# Shaping a nanobody against an AlpA family regulator

An arginine projects from a loop of the AlpA family transcriptional regulator of Kingella oralis, where it meets an aspartate of the starting nanobody. The site around it takes in more of that loop, the target's N-terminus and a helix near its C-terminus.

Target sequence: MLDITTLPPTAQIAISELETSKARNRRGIIPLSRSQIRRLEAQGLFPPSRRIAGTRGTFYLAGEVKNWIEQQATTKE

Starting nanobody: EVQLVESGGGTVQPGGSLRLSCEVSGTGINILSGGWDRQAPGKQRELVATIFIKNITNYADSVKGRFAISRDKDKNTVYLEMNNLKPEDTAVYYCDVLLIDSSGRLYGHSWGQGTQVTVSS

All structures here are computer models, and every effect on binding is predicted from them rather than measured. Residues are numbered sequentially along each chain, not by an antibody convention.

The arginine is target R27, and it initially forms salt bridges with binder D37 and D96. The binder's CDR2 lies against target P31, L32, W68 and Q72, while CDR3 reaches target M1 and the helix from K66 to A73. Each round edits the best design so far, and edits carry forward only when they improve on it.

## The helix and the proline patch

Round 1 makes L106→H in CDR3, and the modelled interface deteriorates. The leucine nestles among target T5, K66, I69 and E70, with a backbone hydrogen bond to E70. The histidine variant cannot be placed reliably, but a polar ring plausibly suits this patch of side-chain carbon less well than leucine does.

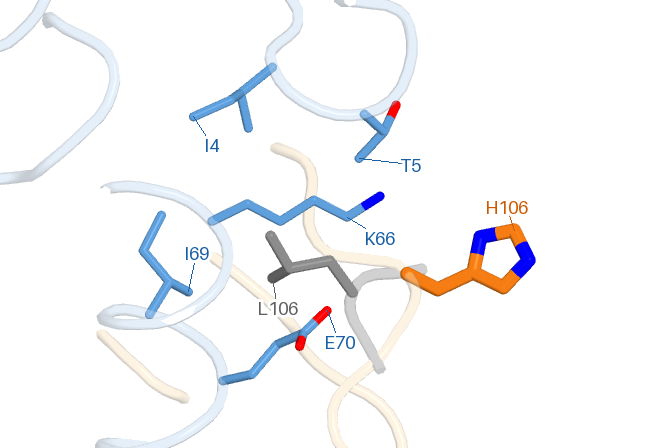
L106→H, with the old side chain in gray, the new one in orange, and target residues including T5, K66, I69 and E70 in blue. In every panel, a dashed line is a polar contact in that particular model; the text counts only contacts that most of the models share.

Round 2 tries F52→W + I53→V in CDR2, and the modelled interface improves. Tryptophan keeps the phenylalanine's contacts with target P31, L32 and W68 and extends to Q72, which the shorter valine now only grazes. Elsewhere, binder I100 meets target E70 and binder H109 hydrogen-bonds to the target I29 backbone, while binder N58 loses its bond to the target P31 backbone. The larger ring may span loop and helix better, though neither edit is tested alone. Both carry forward.

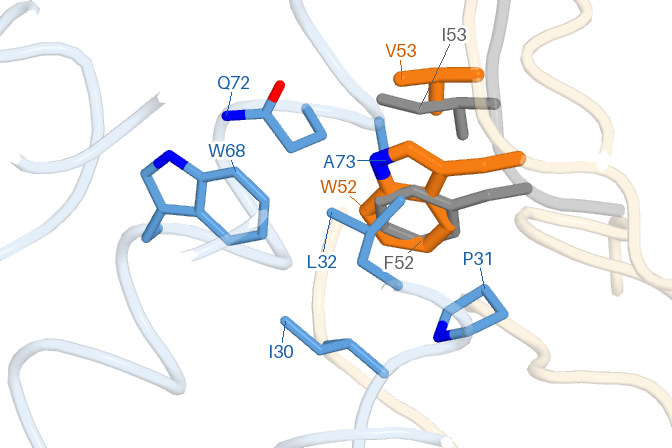
F52→W + I53→V beside target P31, L32, W68 and Q72.

With N58→H + G108→L in round 3, the modelled interface deteriorates sharply. Beforehand, CDR2's N58 only brushes target P31 and Q36, and CDR3's G108 only brushes target T5. The variant has no dependable pose, and such light contacts do not reveal which edit is responsible.

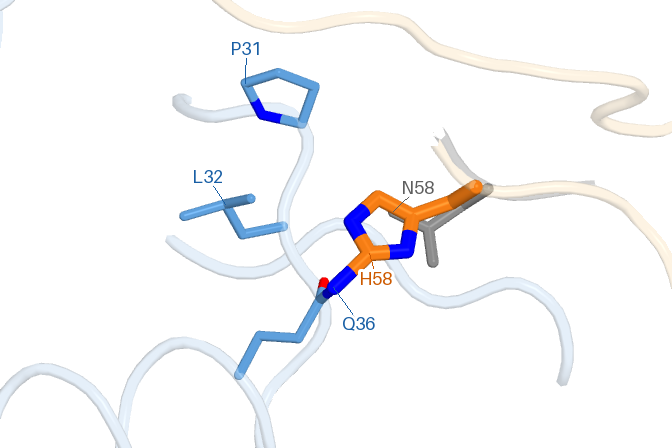
N58→H near target P31, L32 and Q36.

Round 4 tests L106→R, and the modelled interface deteriorates greatly. The leucine's seat against target T5 and the helix gives way to an uncertain pose. Taken with histidine, arginine suggests that this spot prefers an aliphatic side chain to a polar or charged one.

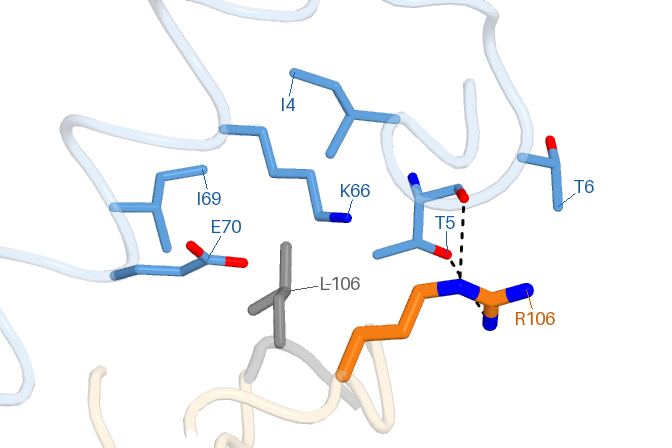
L106→R among target T5, K66, I69 and E70.

## The arginine loop and the end of the helix

Round 5 combines K54→Y + D96→Y + H109→R, and the modelled interface improves. In CDR2, a lysine that scarcely reaches target E77 becomes a tyrosine that rests on target T75 and hydrogen-bonds to the backbones of A73 and T75. In CDR3, Y96 gives up the salt bridge to target R27 but lies against both R27 and M1. Binder R109 trades the histidine's contacts with target M1 and I29 for a salt bridge to D3. The backbones of framework L47 and A49 also bond to target N25 and R27, respectively. All three edits are kept, with their separate contributions unresolved.

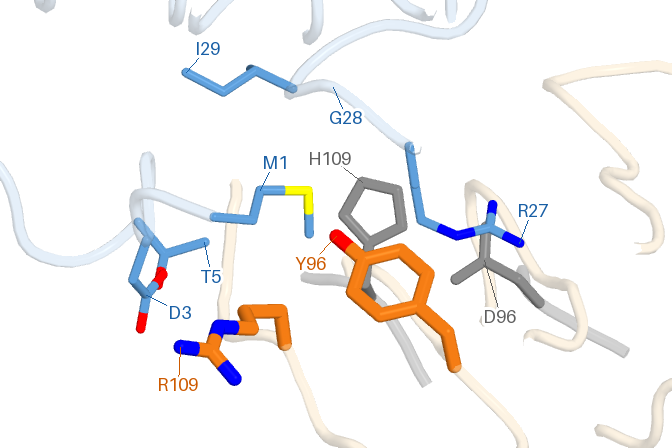
H109→R + D96→Y with target M1, D3, R27 and I29.

Round 6 makes the reversal Y96→D, and the modelled interface deteriorates steeply. The salt bridge to target R27 returns, but position 96 no longer touches target M1. Binder A49 and T50 lose their hydrogen bonds to R27, and binder R109 now sits close to that like charge. This isolates the tyrosine's value: a broad ring against methionine and arginine appears to serve better here than a complementary charge.

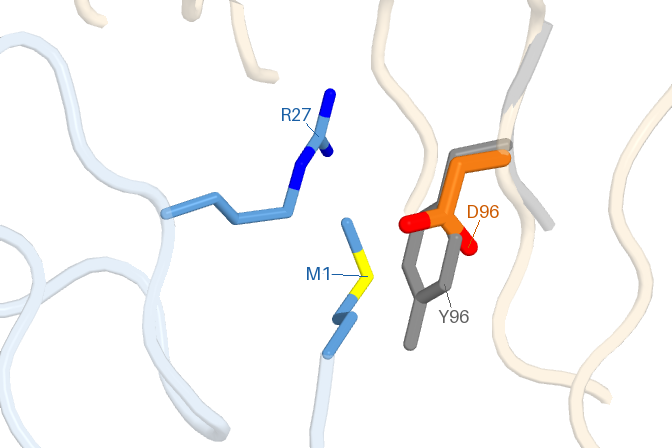
Y96→D beside target M1 and R27.

In round 7, L32→Y + G35→S + Y54→F causes a large deterioration of the modelled interface. In CDR1, binder L32 had rested on target A73, and G35 had just reached target R27. Phenylalanine lacks the hydroxyl that Y54 could offer the target backbone, but with no reliable pose the cause stays open.

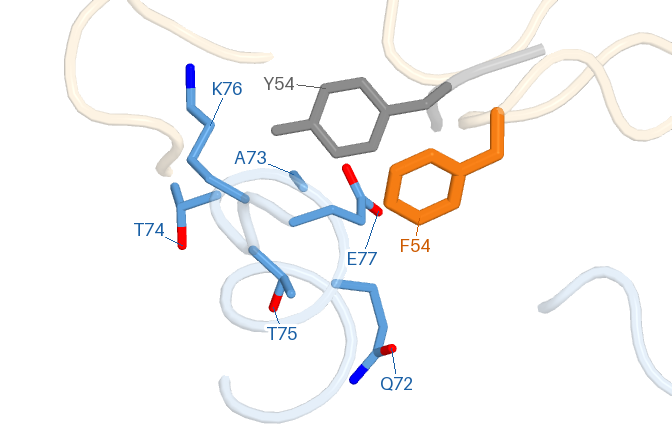
Y54→F alongside target Q72 through E77.

Round 8 pairs G35→E + G104→L, and the modelled interface deteriorates. Each glycine makes only slight contact, whereas E35 forms a salt bridge with target R27 and CDR3's L104 settles on target T74. However, binder W36 loses its backbone bond to R27, and the framework's bonds to target N25 are rearranged. The new contacts may cost more in loop fit than they return.

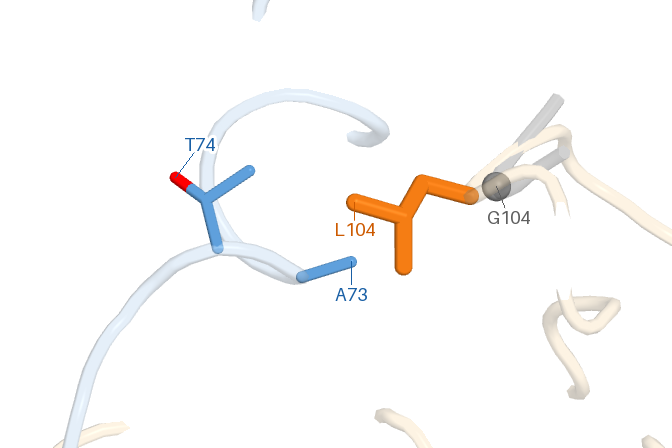
G104→L next to target A73 and T74.

Round 9 brings Y96→H + G108→S, and the modelled interface deteriorates severely. No trustworthy pose emerges. A smaller ring may cover target M1 and R27 less well, or serine may crowd target T5; the pairing cannot separate these possibilities.

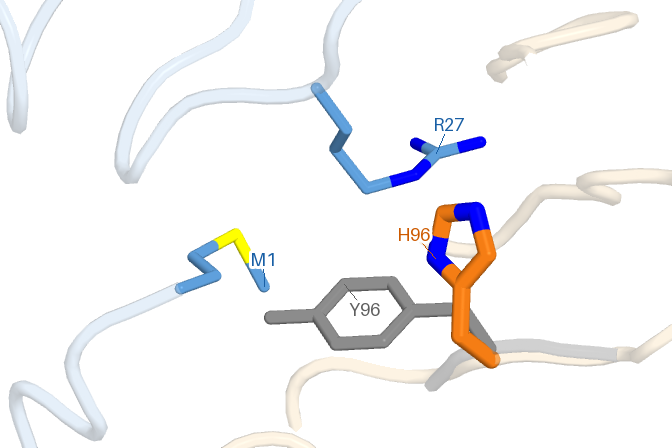
Y96→H laid onto the earlier design's pose, with target M1 and R27.

## The N-terminus and the C-terminal tail

After R109→M in round 10, the modelled interface improves. The salt bridge to target D3 disappears, but methionine still lies against D3 and also reaches target M1. Binder R105 gains contact with target E70, while Y54 loses its bond to target A73. A flexible, uncharged chain probably suits the space beside M1, especially with the positive target R27 nearby. M109 is kept.

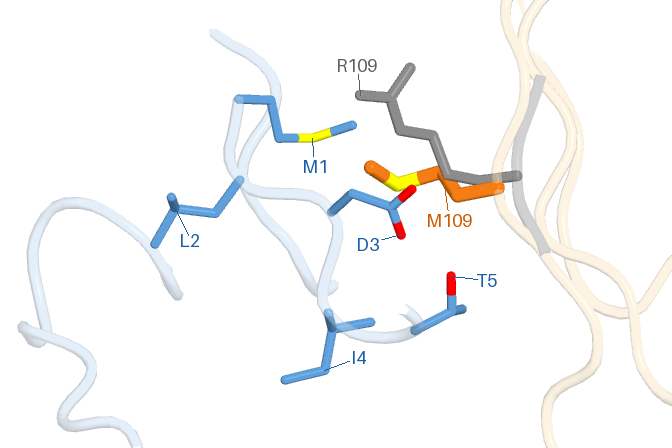
R109→M against target M1 through T5.

Round 11 makes the reversal Y54→K, and the modelled interface improves. By now the tyrosine only skims target Q72, and the lysine likewise only skims T75 and E77. Binder W52 gains packing against target W68. Attraction to the acidic E77 might help, but the contacts explain little. Lysine carries forward, showing that an edit accepted in a group can be worth retesting alone.

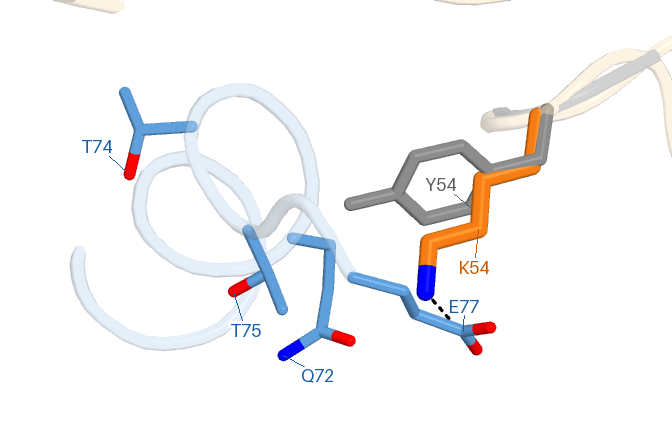
Y54→K near target Q72, T75 and E77.

## Around the arginine and the helix glutamate

Round 12 introduces G35→L, and the modelled interface deteriorates sharply. Leucine makes hardly more contact with target R27 than glycine does, while binder W36 loses its backbone bond to R27 and binder E46 and L47 lose bonds to target N25. The same bonds are lost with E35 in round 8, suggesting that bulk here shifts the target loop along the framework.

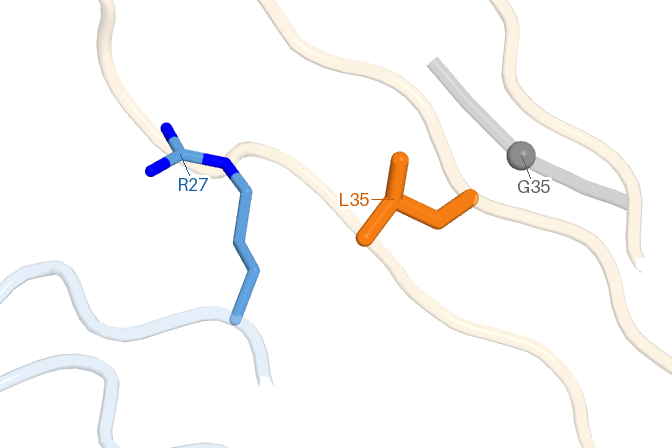
G35→L beside target R27.

With Y96→Q + R105→L in round 13, the modelled interface deteriorates greatly. Glutamine still touches target M1 and R27 and even adds a hydrogen bond to R27. In CDR3, L105 stays against target E70 but cannot keep the arginine's salt bridge. Binder T50 also loses its bond to R27, and binder W111 its contact with M1. Losing the ring, the charge or both could explain the result.

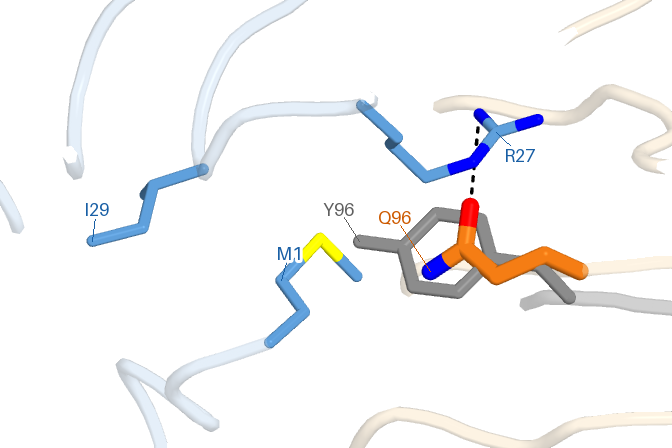
Y96→Q with target M1, R27 and I29.

Round 14 applies L32→I + G104→N + G108→F, and the modelled interface deteriorates by a wide margin. Binder L32 had lain on target A73, with the glycines at the fringes of target E70 and T5. Replacing glycines could restrict the shape of CDR3, but the variant's placement is too uncertain to single out an edit.

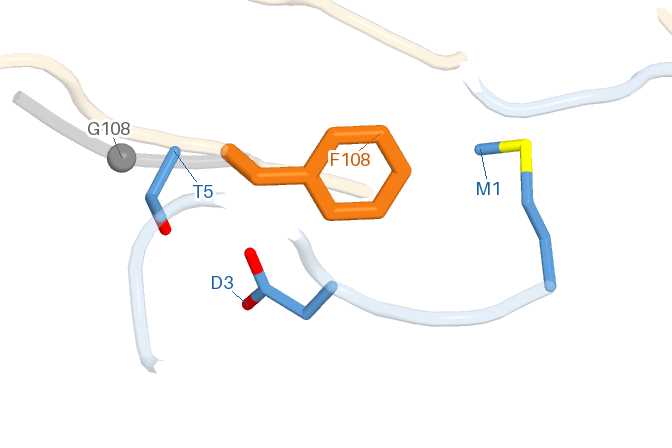
G108→F laid onto the earlier design's pose, with target M1, D3 and T5.

In round 15, R105→K leaves the modelled interface essentially unchanged. Lysine reproduces both the packing and the salt bridge with target E70, so either long, positive side chain seems adequate. The best design so far retains arginine.

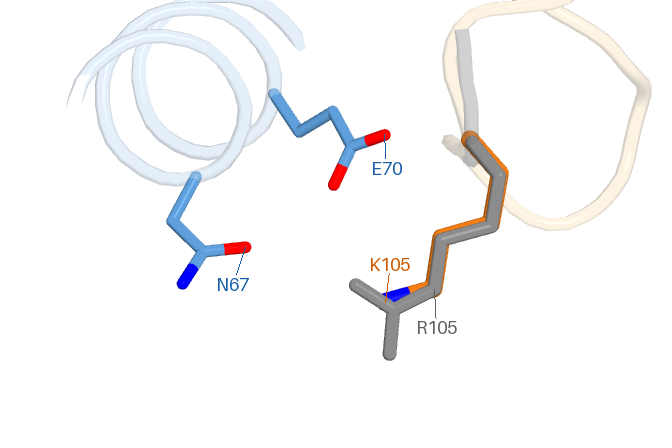
R105→K near target N67 and E70.

Round 16 places T50→E in CDR2, and the modelled interface deteriorates. A salt bridge replaces the threonine's hydrogen bond to target R27, and contact with target P31 persists. Yet binder W52 exchanges target W68 and Q72 for I69, and binder D61 loses its salt bridge to target K22. The longer side chain may reach R27 at the expense of the surrounding fit.

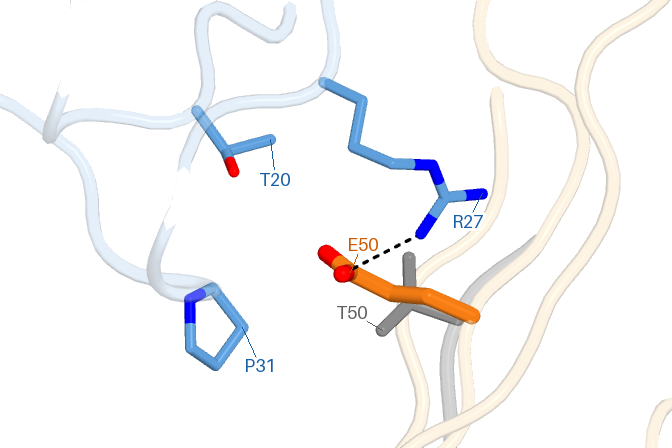
T50→E with target T20, R27 and P31.

Round 17 joins R105→Y + G108→Y, and the modelled interface deteriorates severely. Tyrosine cannot form the salt bridge to target E70, and a ring replacing the glycine may crowd target T5. Both explanations are tentative because no reliable pose is found.

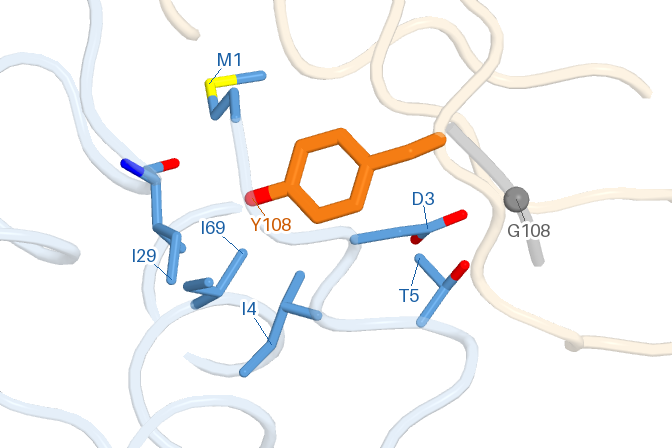
G108→Y laid onto the earlier design's pose, near target M1, D3, T5 and I69.

Under Y96→R + G104→N in round 18, the modelled interface deteriorates steeply. The variant again has no clear placement. Arginine would put a like charge where tyrosine had rested against target R27, although the loss of glycine near target E70 may also contribute.

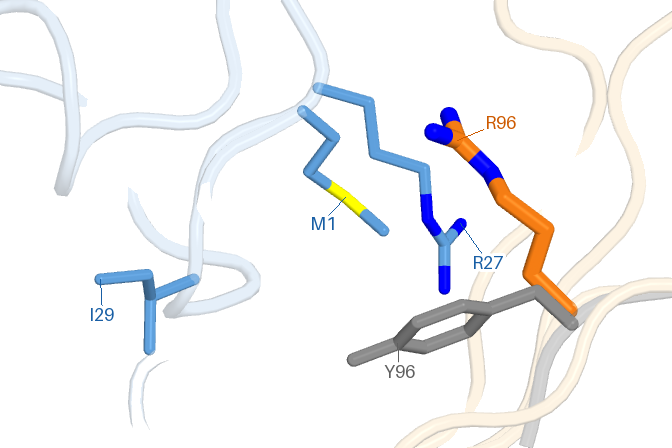
Y96→R with target M1, R27 and I29.

Round 19 makes T50→V, and the modelled interface deteriorates. Valine is about the size of threonine and keeps the contact with target P31, but it has no hydroxyl to bond to target R27. Together with glutamate, it suggests that this position needs to be both compact and polar.

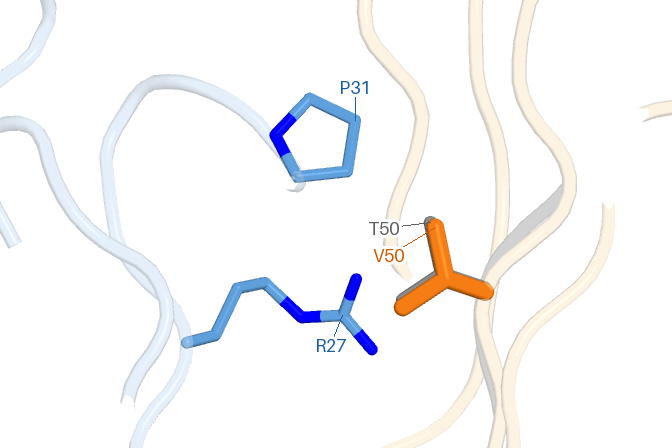
T50→V beside target R27 and P31.

## The interface as a whole

The best design overall comes from round 11 and differs from the start by F52→W + I53→V + D96→Y + H109→M. Its modelled interface is greatly improved and is predicted with confidence.

Final nanobody: EVQLVESGGGTVQPGGSLRLSCEVSGTGINILSGGWDRQAPGKQRELVATIWVKNITNYADSVKGRFAISRDKDKNTVYLEMNNLKPEDTAVYYCYVLLIDSSGRLYGMSWGQGTQVTVSS

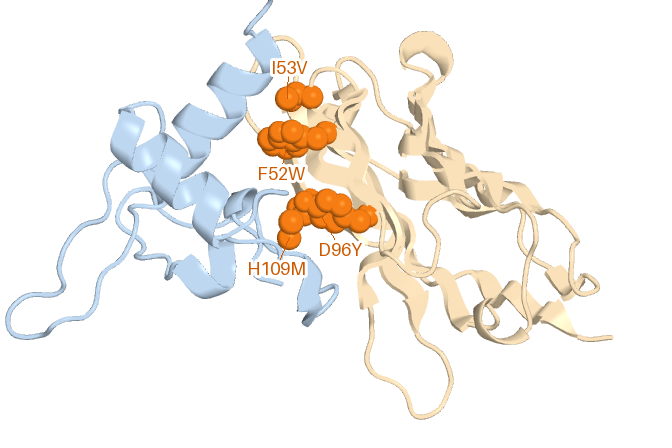
The final complex, with the target in pale blue, the binder in pale orange and the side chains that differ from the start as orange spheres.

The predictions favor a binder that surrounds target R27 while preserving the framework's hydrogen bonds to that loop. On the binder, this means tyrosine at 96 against target M1 and R27, a small hydroxyl-bearing threonine at 50, and glycine at 35, with D37 supplying the salt bridge. Methionine at 109 suits the target's N-terminus. Along the target helix, the models favor leucine at 106 and a positive residue at 105 facing E70. Tryptophan at 52, introduced together with valine at 53, links that helix to target P31, and lysine is preferred to tyrosine at 54.

The predictions discourage polar or charged replacements for binder L106, bulk at 35, and acids at 35, 50 or 96, even though these form salt bridges with target R27. Binder G104 and G108 are also safer left alone, although they were only ever replaced alongside other edits.